# Nanobody substitutions against a Streptomyces multiprotein-bridging factor 1 family protein

Target, a multiprotein-bridging factor 1 family protein from Streptomyces (possibly one domain of it): MTEEQARGLGEYIKRLRESKGRGVRELARWSGLDAEVILRLESGHARHPRLDTLSSLASALEITLVDMLAESGQTTACGVPCIAAHLRQCYGHLPESVIREVEERVHRAASENDGVQQDLPPQQT

Starting nanobody, numbered sequentially like the target: QVQLQESGGGLVQSGGSLRLSCAASRNISIFNAMGWYRQAPGNQRELVASILSNGHRGYVDSVKGRFTISRDIAENTVYLQMNSLNPEDTAVYYCKGFIGLGLTRRTYWGKGTQVTVSS

The predicted pose of the binder on its target:
């Protein structure tokens, strides 16, 4: 991935982690990754992150892998064909269905204003 | 739809042990993450232990070495073994499951089970 794509992904990961009130050491605990792996990702210095690393982060942050991959594409000027070519080049082992879902998300975001949604756990009285 | 049902809570003396169970209505291998949360009166719900689809287990510092999360895929059940309990462990314990499929995110909560640790 390009330097700009890696920076965009890193900023997204950091924003999600901070929105959950977690430090890097805490995210390392829940994801099973070394803290320095997370720091390198968040700073944009991981130009070729492993798919299993991204999958572990997605699980720990409770987002989909598709969400994470789409954010790296949404920070570029490329359209949907560019994001698909990027995904196939960088993550050639991804199922085609995953690539298609990322393309659909980018296309939908370009054509819509999204409302705010909340998904809260059950409350105790 | 997935249903999660906790069991194994109750009253126990300080230093004692309990084993919580979270039975799922579907194969638990579909979850990207499952975990146990707890909520004491007046506190926010906190993550206590988690297990990821790749088998990685995580714990909050206050329970590390005392609690063990595990799963039995054949029984569709996640467990929390709680040893060396103290009164600060008193809370309602909730099972949580997270599924991420494509663009869809689903979170499932159990109804909770009370754990009370007396001094």
């Amino acid at each position: 991935m390009t330097e700009e794509q890696a920076r965009g992904l890193g900023e997204y990961i950091k924003r999600l982690r901070e929105s959950k009130g977690r430090g890097v050491r805490e995210l390392a605990r829940w994801s099973g990754l070394d803290a320095e792996v997370i720091l390198r990702l968040e700073s944009g210095h991981a130009r070729h992150p492993r798919l299993d690393t991204l999958s572990s982060l997605a699980s720990a942050l409770e987002i989909t892998l598709v969400d994470m991959l789409a954010e790296s594409g949404q920070t570029t000027a490329c359209g949907v064909p560019c994001i698909a070519a990027h995904l196939r080049q960088c993550y050639g082992h991804l199922p085609e269905s995953v690539i298609r879902e990322v393309e659909e998300r980018v296309h939908r975001a370009a054509s819509e204003n999204d409302g705010v949604q909340q998904d809260l756990p059950p409350q105790q009285t | 739809q997935v249903q999660l049902q906790e069991s194994g809570g109750g009253l126990v003396q300080s230093g004692g042990s309990l084993r919580l169970s979270c039975a799922a209505s579907r194969n638990i291998s579909i979850f990207n993450a499952m975990g146990w949360y707890r909520q004491a009166p007046g506190n926010q719900r906190e993550l206590v232990a988690s297990i990821l689809s790749n088998g990685h287990r995580g714990y909050v510092d206050s329970v590390k070495g005392r609690f063990t999360i595990s799963r039995d895929i054949a029984e569709n059940t996640v467990y929390l073994q709680m040893n060396s309990l103290n009164p600060e462990d008193t809370a309602v314990y909730y099972c949580k499951g997270f599924i991420g499929l494509g663009l869809t995110r689903r979170t499932y909560w159990g109804k909770g089970t009370q754990v009370t640790v007396s001094s």

All structures and binding effects described here are computed predictions, not measurements.

## Round 1: R105->L

R105->L, in the binder's CDR3, is predicted to diminish binding. The arginine forms a salt bridge with target D67 and packs against target I63 and T64, whereas the uncharged leucine keeps only T64. The pose also moves: binder F98 trades target I63 for S59, and binder Y37 gains a hydrogen bond to target E62. With so much rearranged, the cost cannot be assigned to the salt bridge alone. The starting design remains the parent.

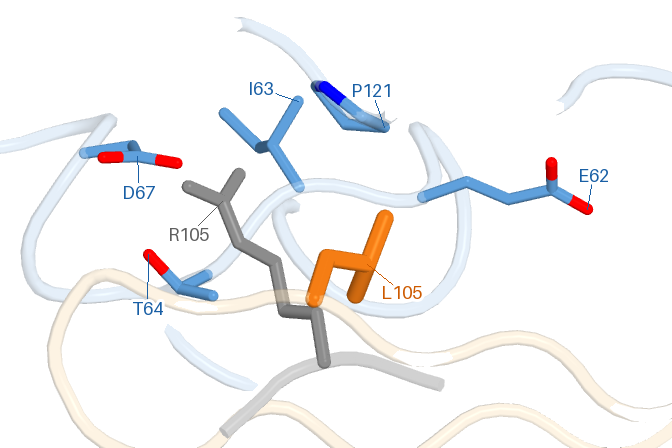
R105->L near target E62, I63, T64 and D67, with the old side chain gray, the new one orange and target residues blue. These views use one predicted model apiece and draw its polar contacts as dashes; the discussion ignores those that don't recur across predictions.

## Round 2: R106->H

With R106->H in CDR3, the nanobody is a better predicted binder. Neither arginine nor histidine makes a steady contact with the target, although the pose shifts and neighboring binder R105 stops packing against target T64. The contacts do not explain the gain; an indirect effect of charge or loop shape is possible. H106 is carried forward.

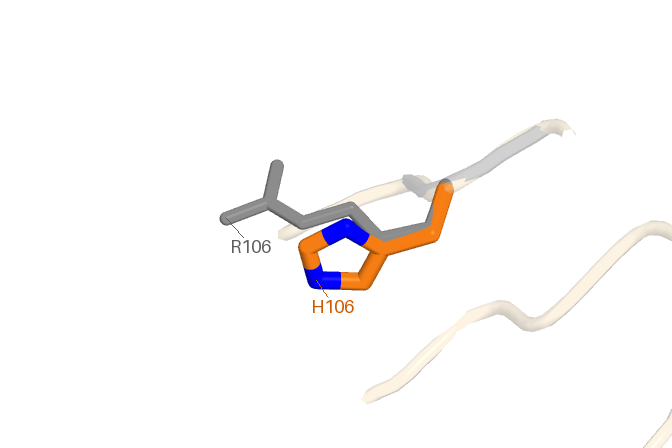
R106->H, with the old binder laid onto the new pose and no target residue close enough to draw.

## Round 3: F98->Q

F98->Q, also in CDR3, is predicted to diminish binding sharply. In the parent, the phenyl ring lies against E62 and I63 in a target loop. The glutamine variant cannot be placed on the target with confidence, which suggests that a flexible, polar amide is a poor substitute for this flat, nonpolar surface. F98 stays.

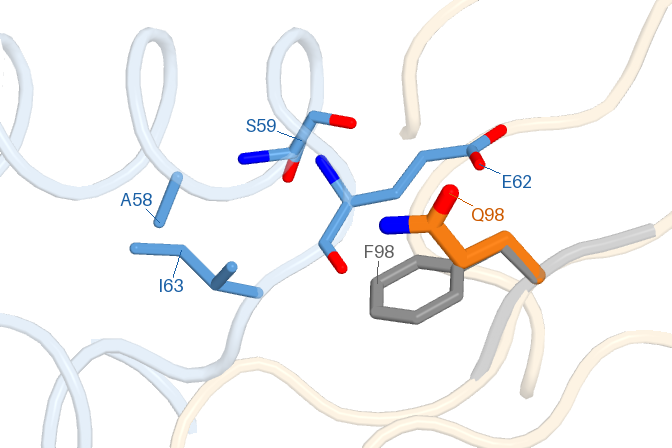
F98->Q laid onto the parent's pose, beside target A58, S59, E62 and I63.

## Round 4: N32->S

Predicted binding is essentially unchanged by N32->S in CDR1. The asparagine only grazes target S59 and Y91, and in a shifted pose the serine grazes S59 alone. Exchanging small polar groups at the edge of the interface appears to matter little, and the parent keeps N32.

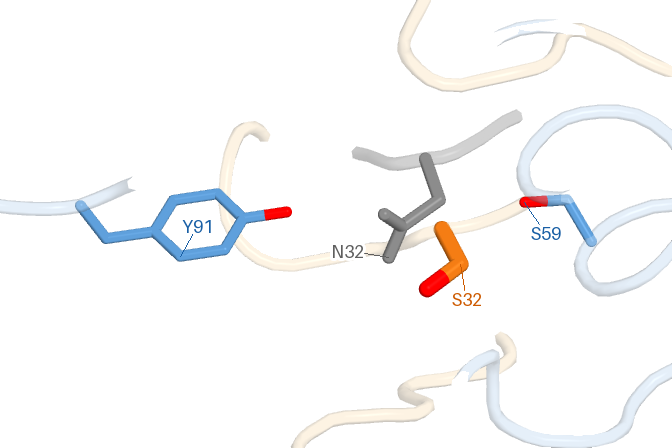
N32->S with target S59 and Y91.

## Round 5: G58->A

The CDR2 variant G58->A is neither a better nor a poorer predicted binder. Glycine hardly reaches R29 and W30 on a target helix, while alanine packs against both as the pose adjusts. There is room for a methyl group, but the added contact brings no clear benefit. The substitution is not kept.

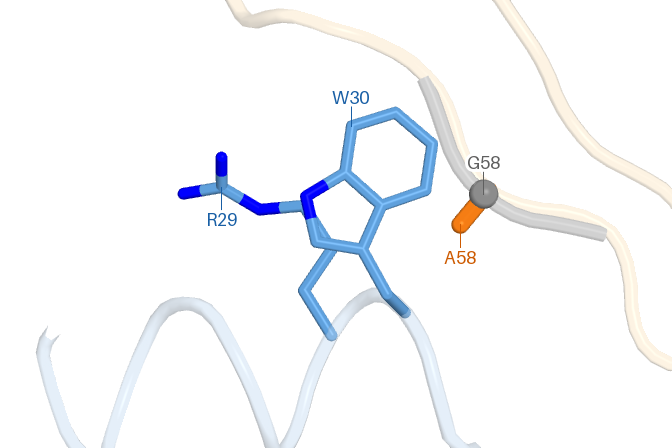
G58->A beside target R29 and W30, with the old binder laid onto the new pose.

## Round 6: R105->A

R105->A leaves predicted binding about where it was. The binder's arginine packs against target I63 and pairs with target D67; alanine gives up both and only brushes target T64 in a shifted pose. The salt bridge therefore looks dispensable. Leucine's penalty in round 1 may instead reflect its branched bulk or the pose it produced, although the parent then was different. The parent retains R105.

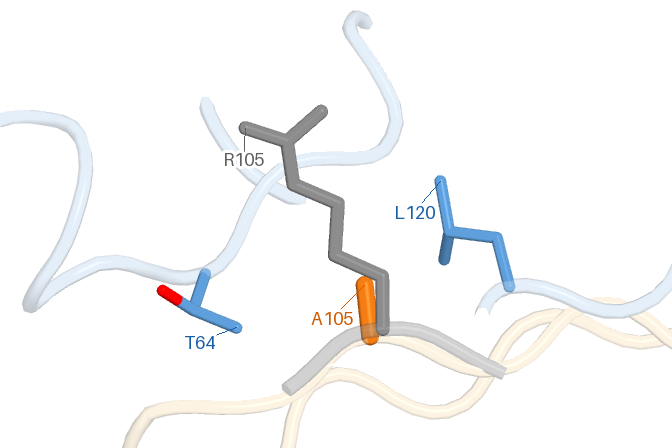
R105->A near target T64 and L120, with the old binder laid onto the new pose.

## Round 7: A33->K

A33->K, in CDR1, is predicted to boost binding. Alanine scarcely meets target S59, but lysine is long enough to pack along target E62 and form a salt bridge with it. The pose shifts, and binder framework residue Y37 gains a hydrogen bond to the same glutamate. Pairing this acidic group apparently outweighs any repulsion from target R22, which lies close to the new positive charge. The K33 variant becomes the parent.

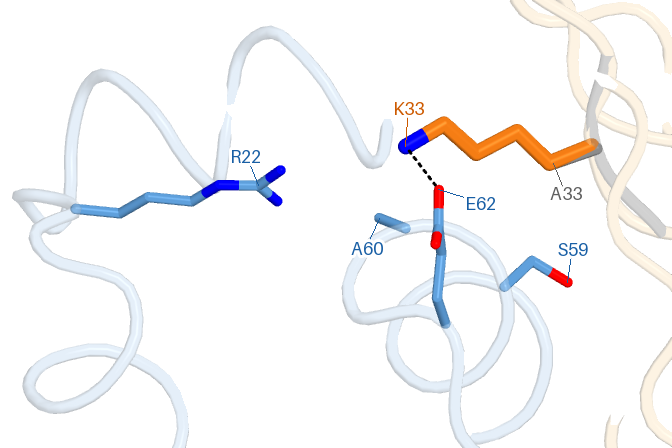
A33->K with target R22, S59, A60 and E62, the old binder laid onto the new pose.

## Round 8: N32->V, L52->F, F98->Y and G102->S

Combining N32->V in CDR1, L52->F in CDR2, and F98->Y and G102->S in CDR3 gives a much poorer predicted binder, with no reliable pose. In the parent, N32 grazes target S59, L52 packs against target S31 and S59, F98 covers target E62 and I63, and the G102 backbone hydrogen-bonds to target T64. Three established contact points are enlarged at once, so crowding is plausible, but no single substitution can be blamed. All four are dropped.

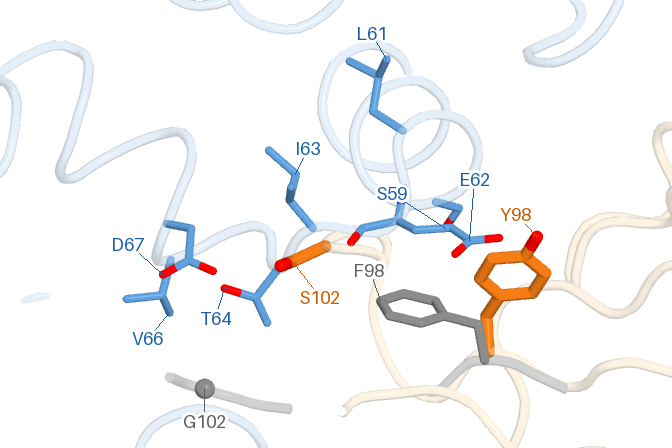
G102->S and F98->Y laid onto the parent's pose, near target S59, E62, I63, T64 and D67.

## Round 9: Y59->F

Y59->F in the binder's CDR2 has little effect on predicted binding. Either ring makes only glancing contact with target R29 and W30, so the tyrosine hydroxyl seems to contribute little. The shifted pose also loses the hydrogen bond from binder Y37 to target E62 at no evident cost, hinting that this bond is secondary. The parent is unchanged.

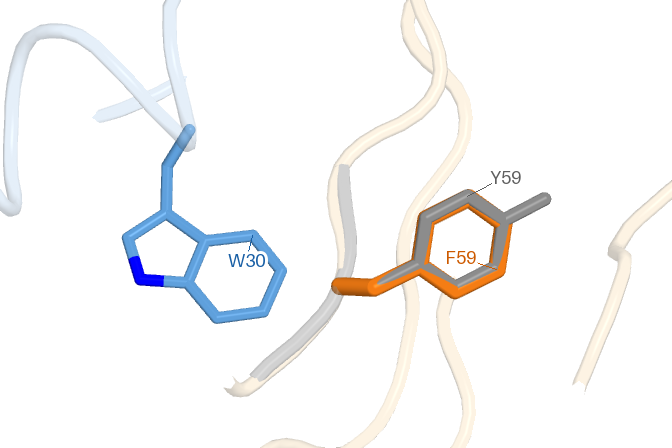
Y59->F beside target W30, with the old binder laid onto the new pose.

## Round 10: G102->S

On its own, G102->S makes a poorer predicted binder. The glycine backbone hydrogen-bonds to target T64, while serine has no steady target contact. As the pose moves, binder R105 also loses target I63 and D67. Glycine can adopt backbone angles that are costly for other residues, so serine may be reshaping CDR3. This could account for part of the larger loss in round 8. G102 is retained.

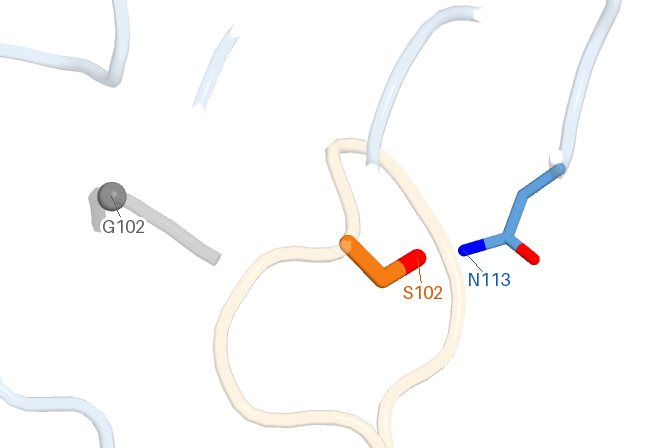
G102->S near target N113, with the old binder laid onto the new pose.

## Round 11: G100->S

No clear change in predicted binding follows from G100->S. Serine turns a faint contact with target T64 into packing, but in the shifted pose binder L52 lets go of target S59, and the two effects may cancel. This CDR3 glycine tolerates a small side chain better than G102 does. The substitution is not carried forward.

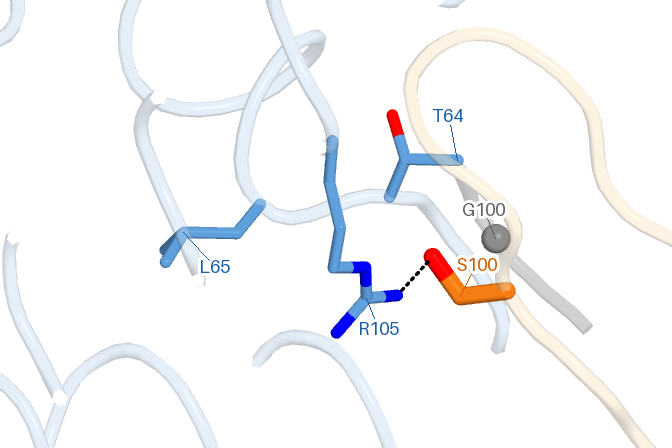
G100->S with target T64, L65 and R105.

## Round 12: L52->M, G58->N, T104->K and R105->K

Together, L52->M and G58->N in CDR2 and T104->K and R105->K in CDR3 are predicted to diminish binding greatly. In the parent, L52 packs against target S31 and S59, and binder R105 engages target I63 and D67. G58 lies lightly against target R29 and W30, as T104 does against target T64, A109 and V116. The variant has no dependable pose, so the cause is unresolved; even conservative exchanges such as leucine to methionine can belong to a disruptive set. None is kept.

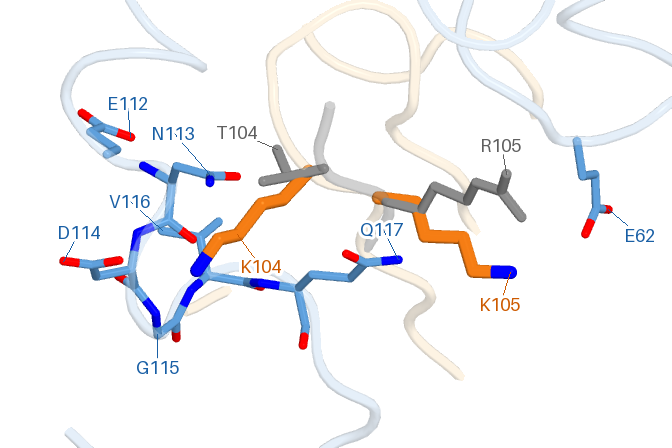
R105->K and T104->K laid onto the parent's pose, near target E62 and the stretch from E112 to Q117.

## Round 13: F98->W

The F98->W variant is a far poorer predicted binder. Phenylalanine's packing on target E62 and I63 gives way to a complex that cannot be modelled confidently. Tryptophan is aromatic too, so aromatic character alone is not enough. Taken with glutamine, this points to a site sensitive to size and shape. The parent keeps F98.

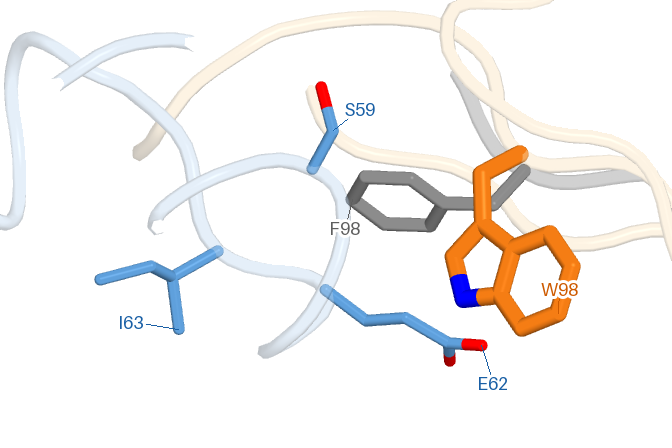
F98->W laid onto the parent's pose, beside target S59, E62 and I63.

## Round 14: I99->L, L101->E, L103->Y and R105->A

The CDR3 substitutions I99->L, L101->E, L103->Y and R105->A are jointly predicted to boost binding. Binder position 99 has no steady target contact before or after, and E101 loses the leucine's light touch on target T64 and R105. Y103 packs against target V66, as leucine did, now with a broader ring. A105 gives up target I63 and the D67 salt bridge and only skims T64.

The pose shifts, but the contacts offer no clear reason for the gain. R105->A was neutral in an earlier parent and the others have not been isolated, so the credit belongs to the set. All four enter the parent.

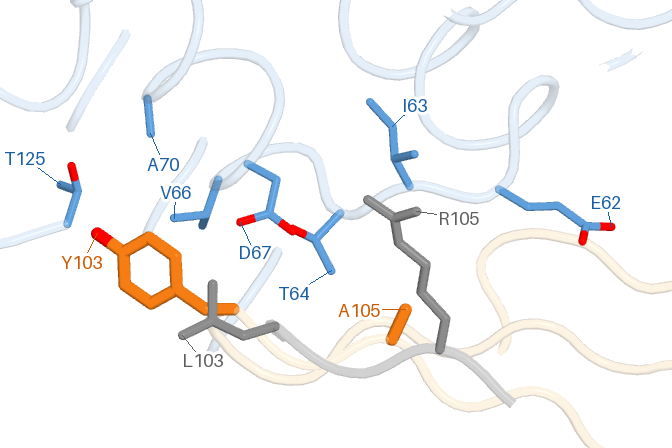
L103->Y and R105->A near target I63, T64, V66, D67 and A70.

## Round 15: K33->Q, G58->A, E101->Y and Y103->L

With K33->Q, G58->A, E101->Y and Y103->L, the design is a poorer predicted binder. Q33 still packs against target E62 and hydrogen-bonds to the backbone of target S59, but loses the salt bridge. A58 packs against target R29 and W30, Y101 grazes target T64 and A109, and L103 stays on target V66. In the shifted pose, binder Y37 and V60 lose target E62 and W30, respectively.

Removing the lysine's charge is a plausible cause, given round 7, but partly undoing the round 14 set could matter too. The parent stands.

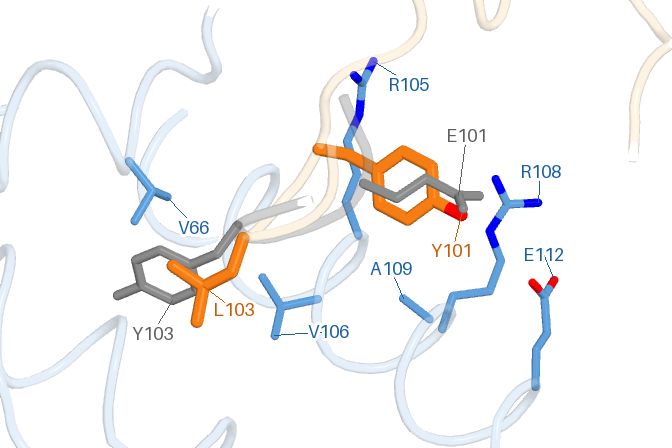
Y103->L and E101->Y near target V66, R105, R108 and A109, with the old binder laid onto the new pose.

## Round 16: F98->V

F98->V is predicted to diminish binding severely. No trustworthy pose remains to compare with the parent's packing on target E62 and I63. Valine is nonpolar but short and branched, and probably cannot cover the surface the ring does, so hydrophobicity alone also seems insufficient. F98 remains.

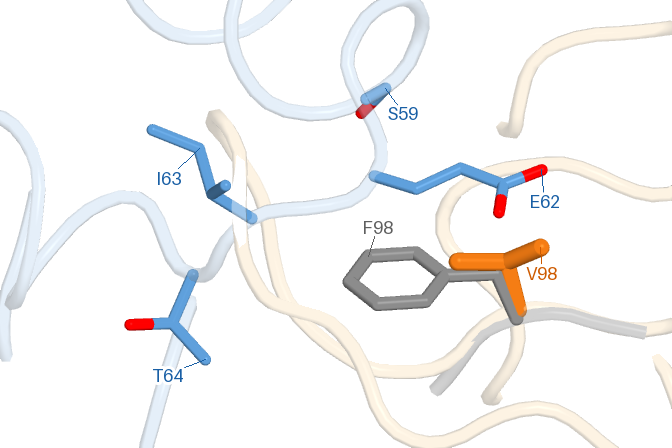
F98->V laid onto the parent's pose, beside target S59, E62, I63 and T64.

## Round 17: L52->Y

L52->Y, in CDR2, yields a much poorer predicted binder. Leucine packs against target S31 and S59; tyrosine packs against target W30, S59 and A60 and hydrogen-bonds to the W30 backbone. Binder K33 and H56 gain hydrogen bonds to the backbones of target S59 and W30, respectively, while the bonds from binder Y37 to target E62 and from binder N54 to target S56 disappear. The larger ring may strain the fit against these helices despite its new contacts. L52 is kept.

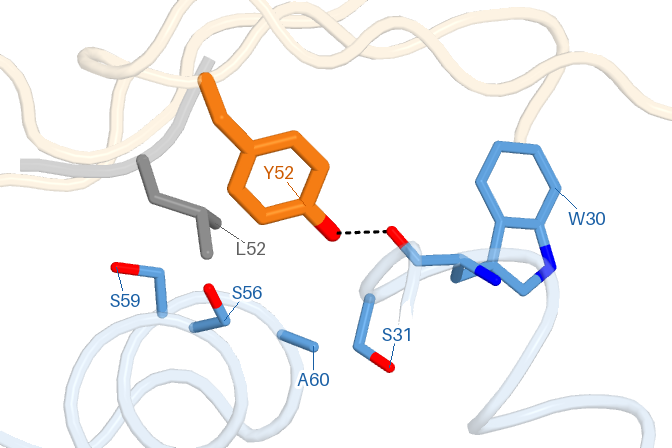
L52->Y among target W30, S31, S56, S59 and A60.

## Round 18: F98->P

A steep drop in predicted binding accompanies F98->P. The ring that packs on target E62 and I63 is gone, and the binder's placement becomes uncertain. Proline also restricts the backbone, but the shared result with glutamine, tryptophan and valine suggests that losing phenylalanine's particular fit is enough. The parent is retained.

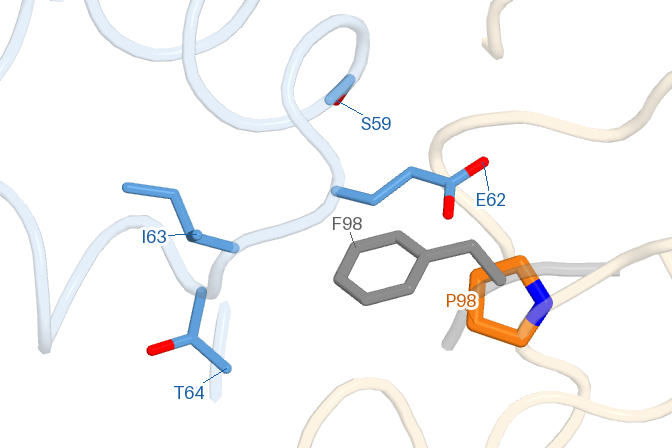
F98->P laid onto the parent's pose, beside target S59, E62, I63 and T64.

## The resulting design

The best design overall is the round 14 variant, carrying A33->K, I99->L, L101->E, L103->Y, R105->A and R106->H. It is a far better predicted binder than the start, with a confidently modelled interface.

Final sequence: QVQLQESGGGLVQSGGSLRLSCAASRNISIFNKMGWYRQAPGNQRELVASILSNGHRGYVDSVKGRFTISRDIAENTVYLQMNSLNPEDTAVYYCKGFLGEGYTAHTYWGKGTQVTVSS

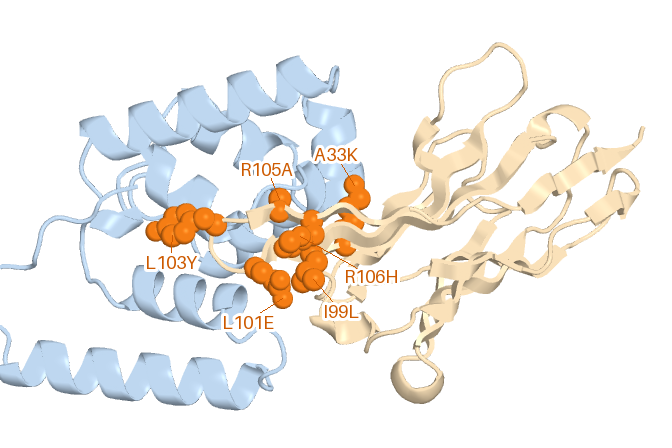
The final complex, with the target pale blue, the binder pale orange and side chains that differ from the start as orange spheres.

## What this target wants from a binder

The predictions favor a close fit and positive charge at the target's E62 and I63 loop. Binder F98 packs against both residues, and none of its replacements is tolerated. Binder K33 and K96 form salt bridges with E62, supported by a hydrogen bond from Y37.

On the neighboring helices, they favor a compact nonpolar leucine at binder position 52, against target S31 and S59. Binder L47, S50 and V60 pack on target W30, D61 pairs with target R29, N54 hydrogen-bonds to target S56, and H56 bonds to the backbone of target R29 and G32. These supporting residues were never varied, so their individual importance is untested.

In CDR3, the models favor glycine at 102 and accept leucine or tyrosine at 103 against target V66. Position 105 can be a small alanine, with no salt bridge to target D67. Histidine is preferred to arginine at 106, despite making no steady contact.

The predictions argue against replacing F98, placing tyrosine at 52, serine at 102 or leucine at 105, and assuming that an added contact means a better binder.